# Nanobody swaps against a nitrate reductase

The target was a nitrate reductase from Pseudomonadota, possibly a single domain of it.

Target sequence: MLKTTSRNAGKIEAVRQIKDWTRERFGLDDEVPVMVAEVACGLPGCPPIETIVTFWTAPETRHAFKAFKPATDVTVDDLPPSWMKNAIISDRDDLSCC

The binder was a nanobody of 125 residues, numbered sequentially rather than by an antibody scheme.

Starting sequence: DVQLVESGGGLVNPGGSLRLSCAASGRTISNYIVGWFRQAPGKEREFVVAIFNTIASYDAVSLEGRFTISRDNAKNTVYLQINSLRPEDTAVYYCASGRRHGGNPSPSDKNFDYWGQGTLVTVSS

Predicted structure:
Amino acid sequence: MLKTTSRNAGKIEAVRQIKDWTRERFGLDDEVPVMVAEVACGLPGCPPIETIVTFWTAPETRHAFKAFKPATDVTVDDLPPSWMKNAIISDRDDLSCC
Amino acid sequence: DVQLVESGGGLVNPGGSLRLSCAASGRTISNYIVGWFRQAPGKEREFVVAIFNTIASYDAVSLEGRFTISRDNAKNTVYLQINSLRPEDTAVYYCASGRRHGGNPSPSDKNFDYWGQGTLVTVSS
Repeated sequence: MLKTTSRNAGKIEAVRQIKDWTRERFGLDDEVPVMVAEVACGLPGCPPIETIVTFWTAPETRHAFKAFKPATDVTVDDLPPSWMKNAIISDRDDLSCC
Repeated sequence: DVQLVESGGGLVNPGGSLRLSCAASGRTISNYIVGWFRQAPGKEREFVVAIFNTIASYDAVSLEGRFTISRDNAKNTVYLQINSLRPEDTAVYYCASGRRHGGNPSPSDKNFDYWGQGTLVTVSS
């Protein structure tokens, strides 16, 4: 393992784990696209890195939620409860910080 | 432990509005789910709405669009805006907080660890 890829490997594994938790939590089939991204936030009082999870249960049905921490720090308890699945349907431009 | 204190209840006329507050102390609740429940006289306590981080959730009561939940993380406070009040909205409103979200299929008062003492909303007829 190369030194420059070890941090990427940790993030890659964290992203896979978050995707797996998201699929299990919301009952998602393998063909449902799930994306995980880190977003910078410069606002005072907010964590500098936030994690956004996005998935599409239909071509025009986008779900999204945030964890206010880097992907490597996200735990299964940072995910919304399963009964909030319809509540996290969002329009595309909600990328605001905490 | 966290303490939750509701405020903002009172007597209002039908069609009026109220904003309830749920102030938290003892710890930050921004990464936990916070919910509002209500209990009318002689009825079971029912789920109204919850917020997780910046994303709001609701049940059938909130589907009429009269209830809006929001939070102010700087004040560690969650709000419930109730518009177009009706006599059937008369109830004690409770704020509740939970930190574990497991695989529960629906919201339940048993999934919330911390509860306020409640604030009474009375809508005159």

The site spanned a target strand around F65 and K66, neighboring loops, and helical residues including W83, M84 and I88. Binder I33, F47, A50 and P107 lay against W83, CDR2 reached from F68 to I88, and N104 hydrogen-bonded to target S82 through its own backbone.

All structures and outcomes here were computed, and none was confirmed by experiment. Each candidate was built from and compared with the best design so far, called the reference.

## G to S at position 103

The S103 candidate was predicted to be about as able to bind as the starting design. In CDR3, serine grazed target S82 just as glycine had, and its hydroxyl found no partner. The swap was not kept.

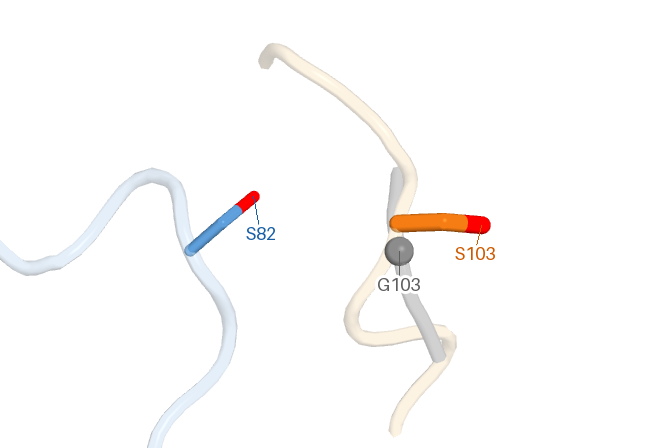
G to S at position 103 near target S82, with the old side chain gray, the new one orange and the target blue. Dashes in these pictures mark polar contacts in a single prediction; the text counts only contacts that most of the models share.

## I to D at position 55

With D55, the binder was expected to hold on far more loosely than the reference. Isoleucine in CDR2 had rested against target F65 and I88, whereas this candidate could not be docked reliably. Burying a carboxylate among hydrophobic groups probably cost too much, and the swap was discarded.

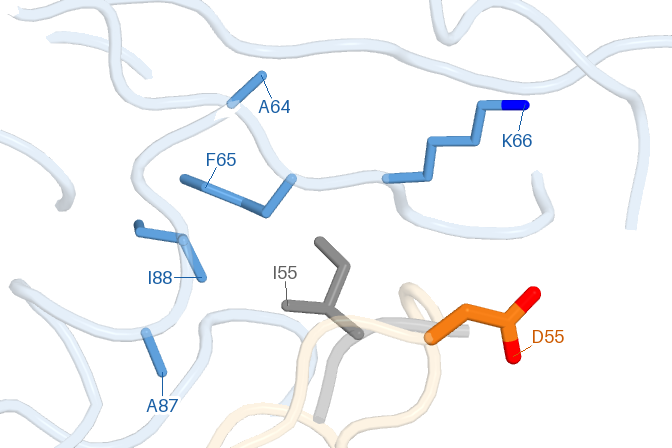
I to D at position 55, laid onto the earlier pose, near target F65, A87 and I88.

## F to Y at position 52 and S to D at position 57

In the presence of Y52 and D57, predicted binding was diminished. Both original CDR2 residues had touched target M84, with F52 also covering D78, L79 and P80. No dependable pose emerged. Either swap might have made this largely nonpolar contact too polar, and neither was kept.

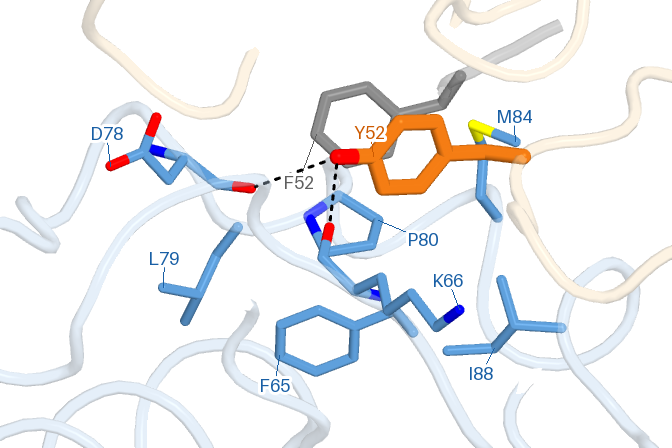
F to Y at position 52 among target D78, L79, P80 and M84.

## R to V at position 99

Relative to the reference, V99 strengthened the modelled association. Both arginine and valine only brushed target D77, so the contacts did not explain the gain. An effect on CDR3 conformation was one possibility. This candidate became the reference.

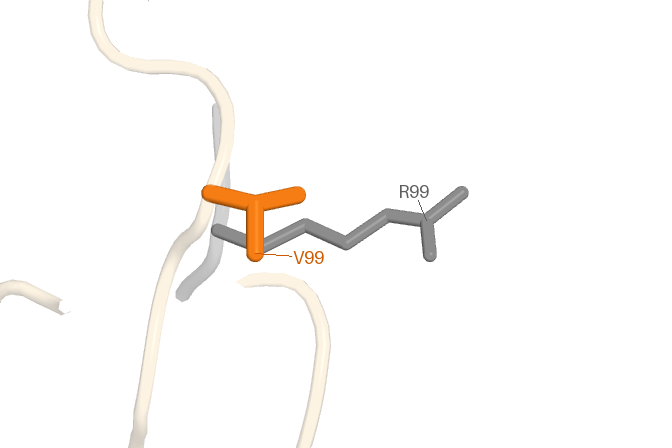
R to V at position 99, with no target residue close enough to draw.

## S to R at position 30 and R to S at position 100

Given R30 and S100, predicted binding stayed level. In CDR1, R30 leaned on target F68 as serine had. In CDR3, R100 had hardly reached D77, but S100 packed against D77 and P81 and hydrogen-bonded to R25 and the L79 backbone. Binder V99 also settled against D77. The extra contacts brought no net benefit, and the reference stood.

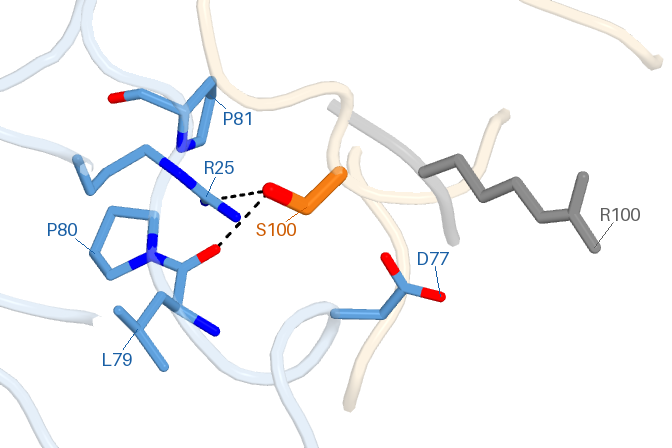
R to S at position 100 near target R25, D77, L79 and P81.

## N to G at position 53

For G53, the prediction was that binding went down. Asparagine in CDR2 had hydrogen-bonded to the backbone of target K66 and packed against F68. Glycine kept only a faint touch on F68, suggesting that a side chain here helped grip the strand. The swap was dropped.

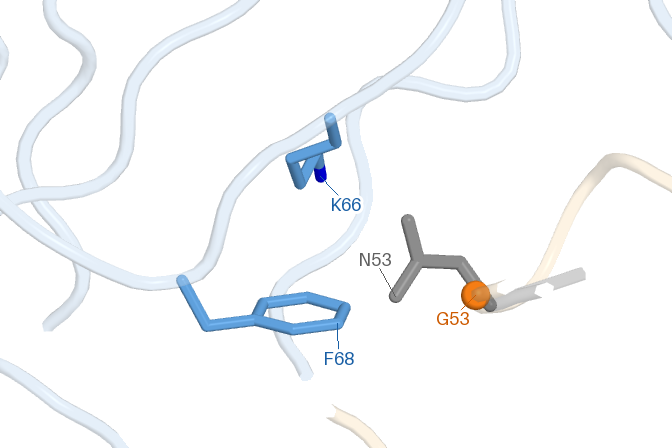
N to G at position 53 beside target K66 and F68.

## F to V at position 52

The V52 candidate was predicted to be far less able to bind. Phenylalanine had spanned target L79, P80 and M84, and with valine the binder found no reliable placement. Hydrophobicity alone was apparently insufficient without the ring's reach, so F52 stayed.

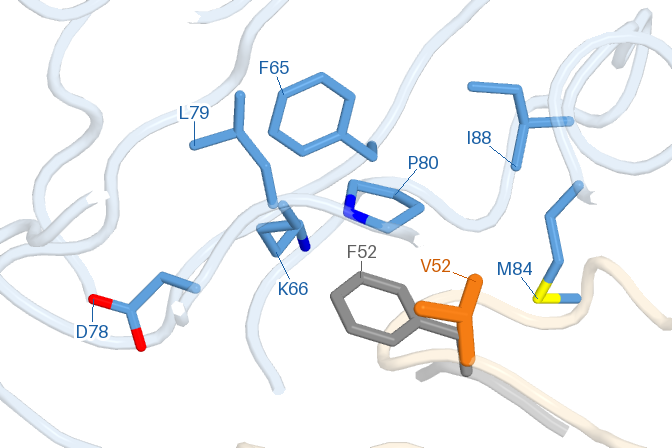
F to V at position 52 among target L79, P80 and M84.

## N to L at position 111

With L111, the modelled binder held on about as tightly as the reference. Leucine in CDR3 packed against target W83, which asparagine had only skimmed. That tryptophan already had several partners, so another perhaps added little. The swap was not retained.

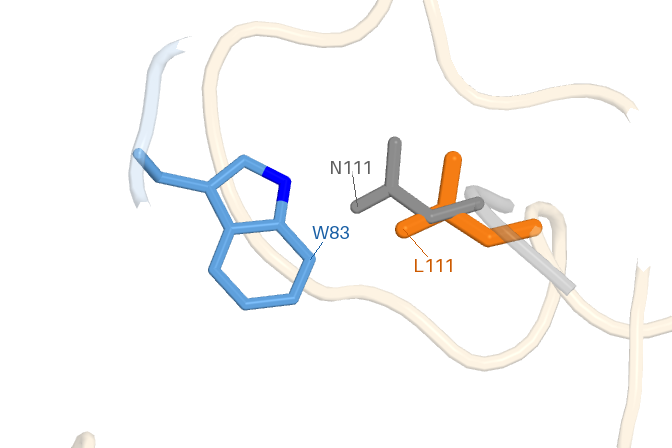
N to L at position 111 next to target W83.

## S to R at position 30, N to Y at position 53 and I to V at position 55

With R30, Y53 and V55 together, predicted binding was greatly enhanced. Y53 gave up asparagine's bond to the target K66 backbone but lay across K66, A67, F68 and D78 and hydrogen-bonded to D78. Tyrosine plausibly suited this mixed surface by offering both a ring and a hydroxyl.

Where serine had met only target F68, R30 also reached P47 and C98 and hydrogen-bonded to the G45 backbone. I55 had lacked a persistent contact in the current reference, whereas V55 nestled against M84, A87 and I88. Binder F52 added a contact with D78, and T54 one with F68. No single swap could be credited, and all three entered the new reference.

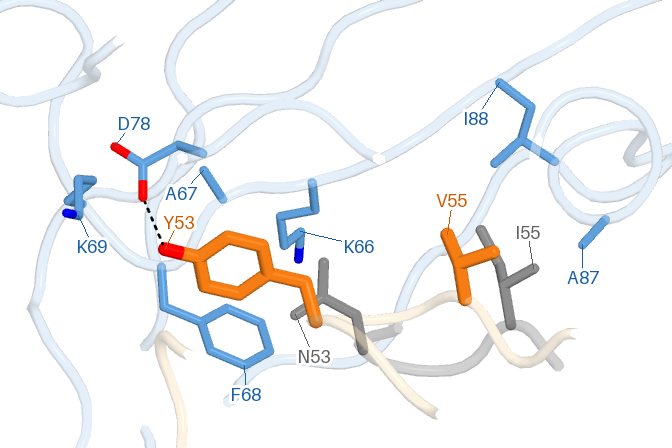
N to Y at position 53 and I to V at position 55 near target K66, F68, D78, A87 and I88.

## Y to V at position 53, R to Y at position 100 and S to D at position 106

Relative to the reference, V53, Y100 and D106 greatly weakened the computed association, and the pose became uncertain. Valine could not offer tyrosine's broad coverage or its bond to target D78. However, R100 had packed against D77 and S106 had grazed W83, so those swaps may also have mattered. All were discarded.

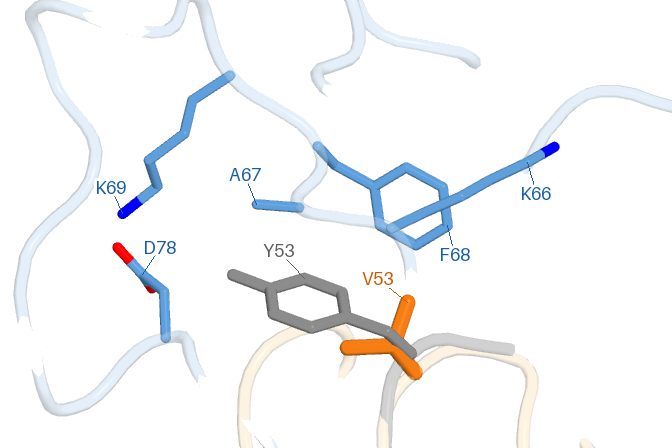
Y to V at position 53 near target K66, F68 and D78.

## Y to R at position 53, V to D at position 99 and N to L at position 104

Given R53, D99 and L104, predicted binding dropped sharply. R53 formed a salt bridge with target D78 and still touched F68, but lost tyrosine's packing on K66 and A67 and approached the like-charged K69. D99 lost valine's faint touch on D77, while L104 traded a backbone bond to S82 for one to W83, against which it also packed.

Binder F52, H101 and G102 gained contacts, but R30 let go of target G45 and P47. Lost packing and charge repulsion may have outweighed the gains. The reference was unchanged.

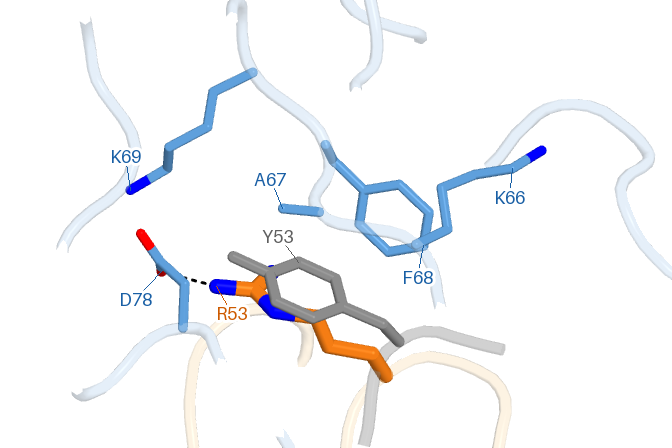
Y to R at position 53 near target F68, K69 and D78.

## A to L at position 50 and G to V at position 102

For L50 with V102, the prediction was that binding went far down. A50 in CDR2 had sat just beside target W83 and M84, and G102 in CDR3 beside R25 and D77. The candidate had no trustworthy pose. Leucine may have crowded the helix or branched valine strained the loop, and neither was kept.

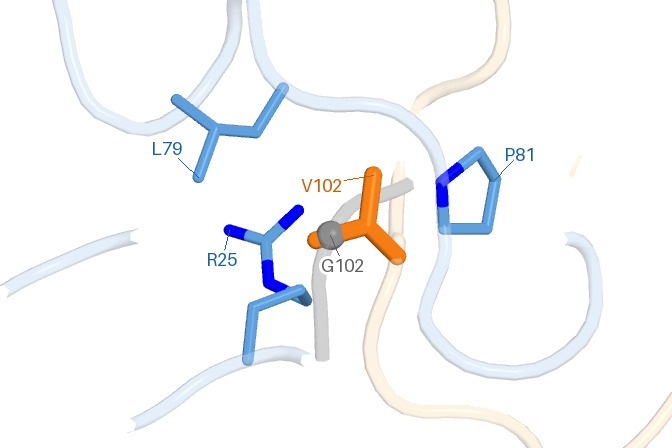
G to V at position 102 near target R25, L79 and P81.

## F to Y at position 52 and A to E at position 56

The candidate carrying Y52 and E56 was predicted to be far less able to bind. Y52 kept target P80 and M84 but exchanged D78 and L79 for F65 and I88. E56, like alanine, scarcely met A87. The binder shifted, with I33 gaining M84 and R30 losing G45, P47 and F68. Both Y52 candidates had fared worse, hinting that the hydroxyl fitted poorly, though it was never tested alone. The pair was rejected.

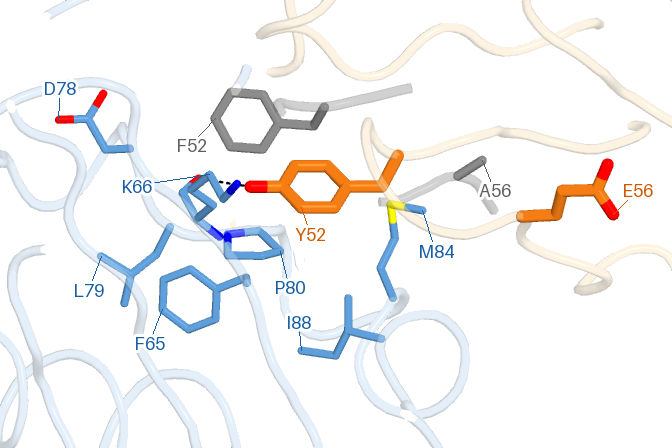
F to Y at position 52 and A to E at position 56, with target F65, P80, M84 and I88 drawn.

## A to V at position 56 and G to D at position 102

With V56 and D102, the binder was expected to hold on more tightly than the reference. V56 still only brushed target A87, and D102 made no lasting contact where glycine had grazed R25 and D77. Neighboring binder H101, however, gained hydrogen bonds from its backbone to R25 and D77, and another to the L79 backbone. The benefit may therefore have come indirectly, through a repositioned CDR3. Both swaps entered the reference.

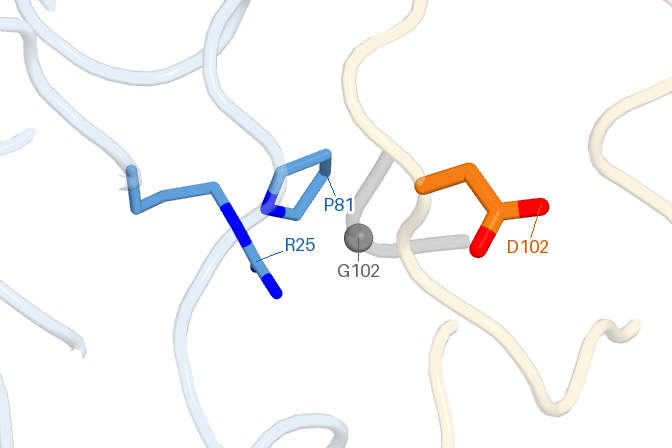
G to D at position 102 near target R25 and P81.

## Y to R at position 53, V to F at position 99 and P to R at position 107

In the presence of R53, F99 and R107, predicted binding was greatly diminished. R53 again paired with target D78 but lost all of tyrosine's packing. F99 made no stable contact where valine had grazed D77, and R107 lay against W83 as proline had. Binder F52 gained P81, while R30 lost G45, F68 and C98. A salt bridge again seemed a poor substitute for the ring, although the other swaps clouded that inference. None was kept.

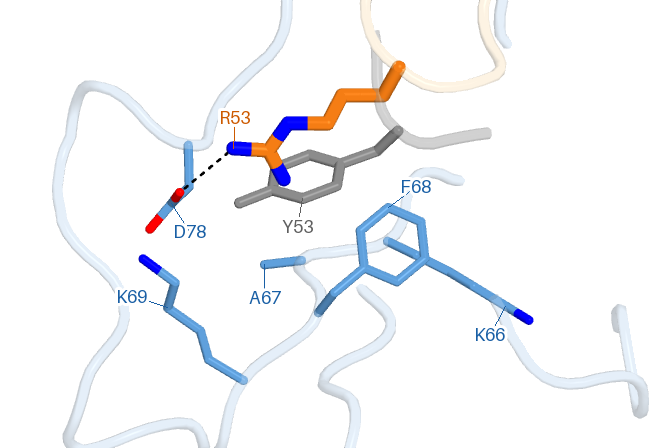
Y to R at position 53 near target K66, A67, F68 and D78.

## G to S at position 103

Relative to the reference, S103 left the modelled association essentially unaltered. Glycine had only skimmed target S82, whereas the backbones of S103 and binder D102 now both hydrogen-bonded to it. These bonds may merely have replaced bonds to water. The reference stood.

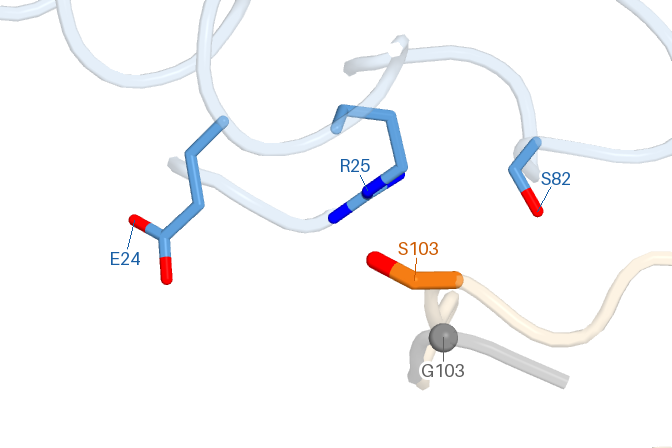
G to S at position 103 near target E24, R25 and S82.

## What the predictions favored

The best design carried R30, Y53, V55, V56, V99 and D102. It had a confidently modelled interface and was predicted to bind far better than the starting design.

Final sequence: DVQLVESGGGLVNPGGSLRLSCAASGRTIRNYIVGWFRQAPGKEREFVVAIFYTVVSYDAVSLEGRFTISRDNAKNTVYLQINSLRPEDTAVYYCASGVRHDGNPSPSDKNFDYWGQGTLVTVSS

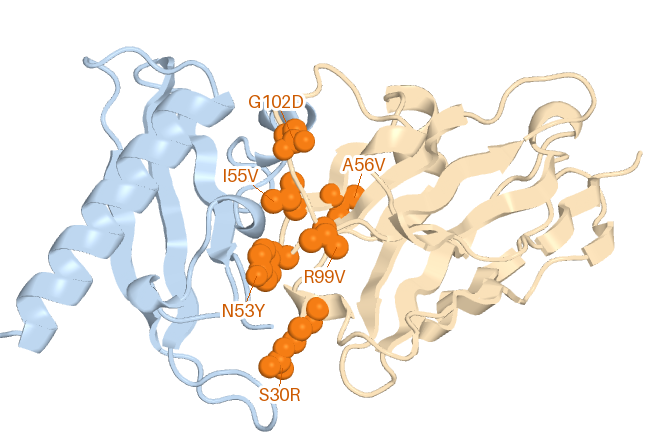
The final complex, with the target pale blue, the binder pale orange and side chains differing from the start as orange spheres.

The predictions favored a nonpolar core with polar contacts around it. Binder F52 supplied a plain aromatic ring over target L79, P80 and M84, and V55 a compact hydrophobic group beside M84, A87 and I88. I33, F47, a small A50 and P107 surrounded target W83. Tyrosine at binder position 53 joined packing on K66 through F68 with a hydrogen bond to D78, while the long R30 reached the G45 backbone. In CDR3, valine was preferred to arginine at 99, and H101 and N104 supplied hydrogen bonds.

The predictions argued against aspartate at 55, valine at 52 and glycine at 53. Less certainly, because other swaps accompanied them, they disfavored tyrosine at 52, valine or arginine at 53, and added bulk at 50. Extra contacts from positions 100, 103 and 111 brought no clear predicted gain.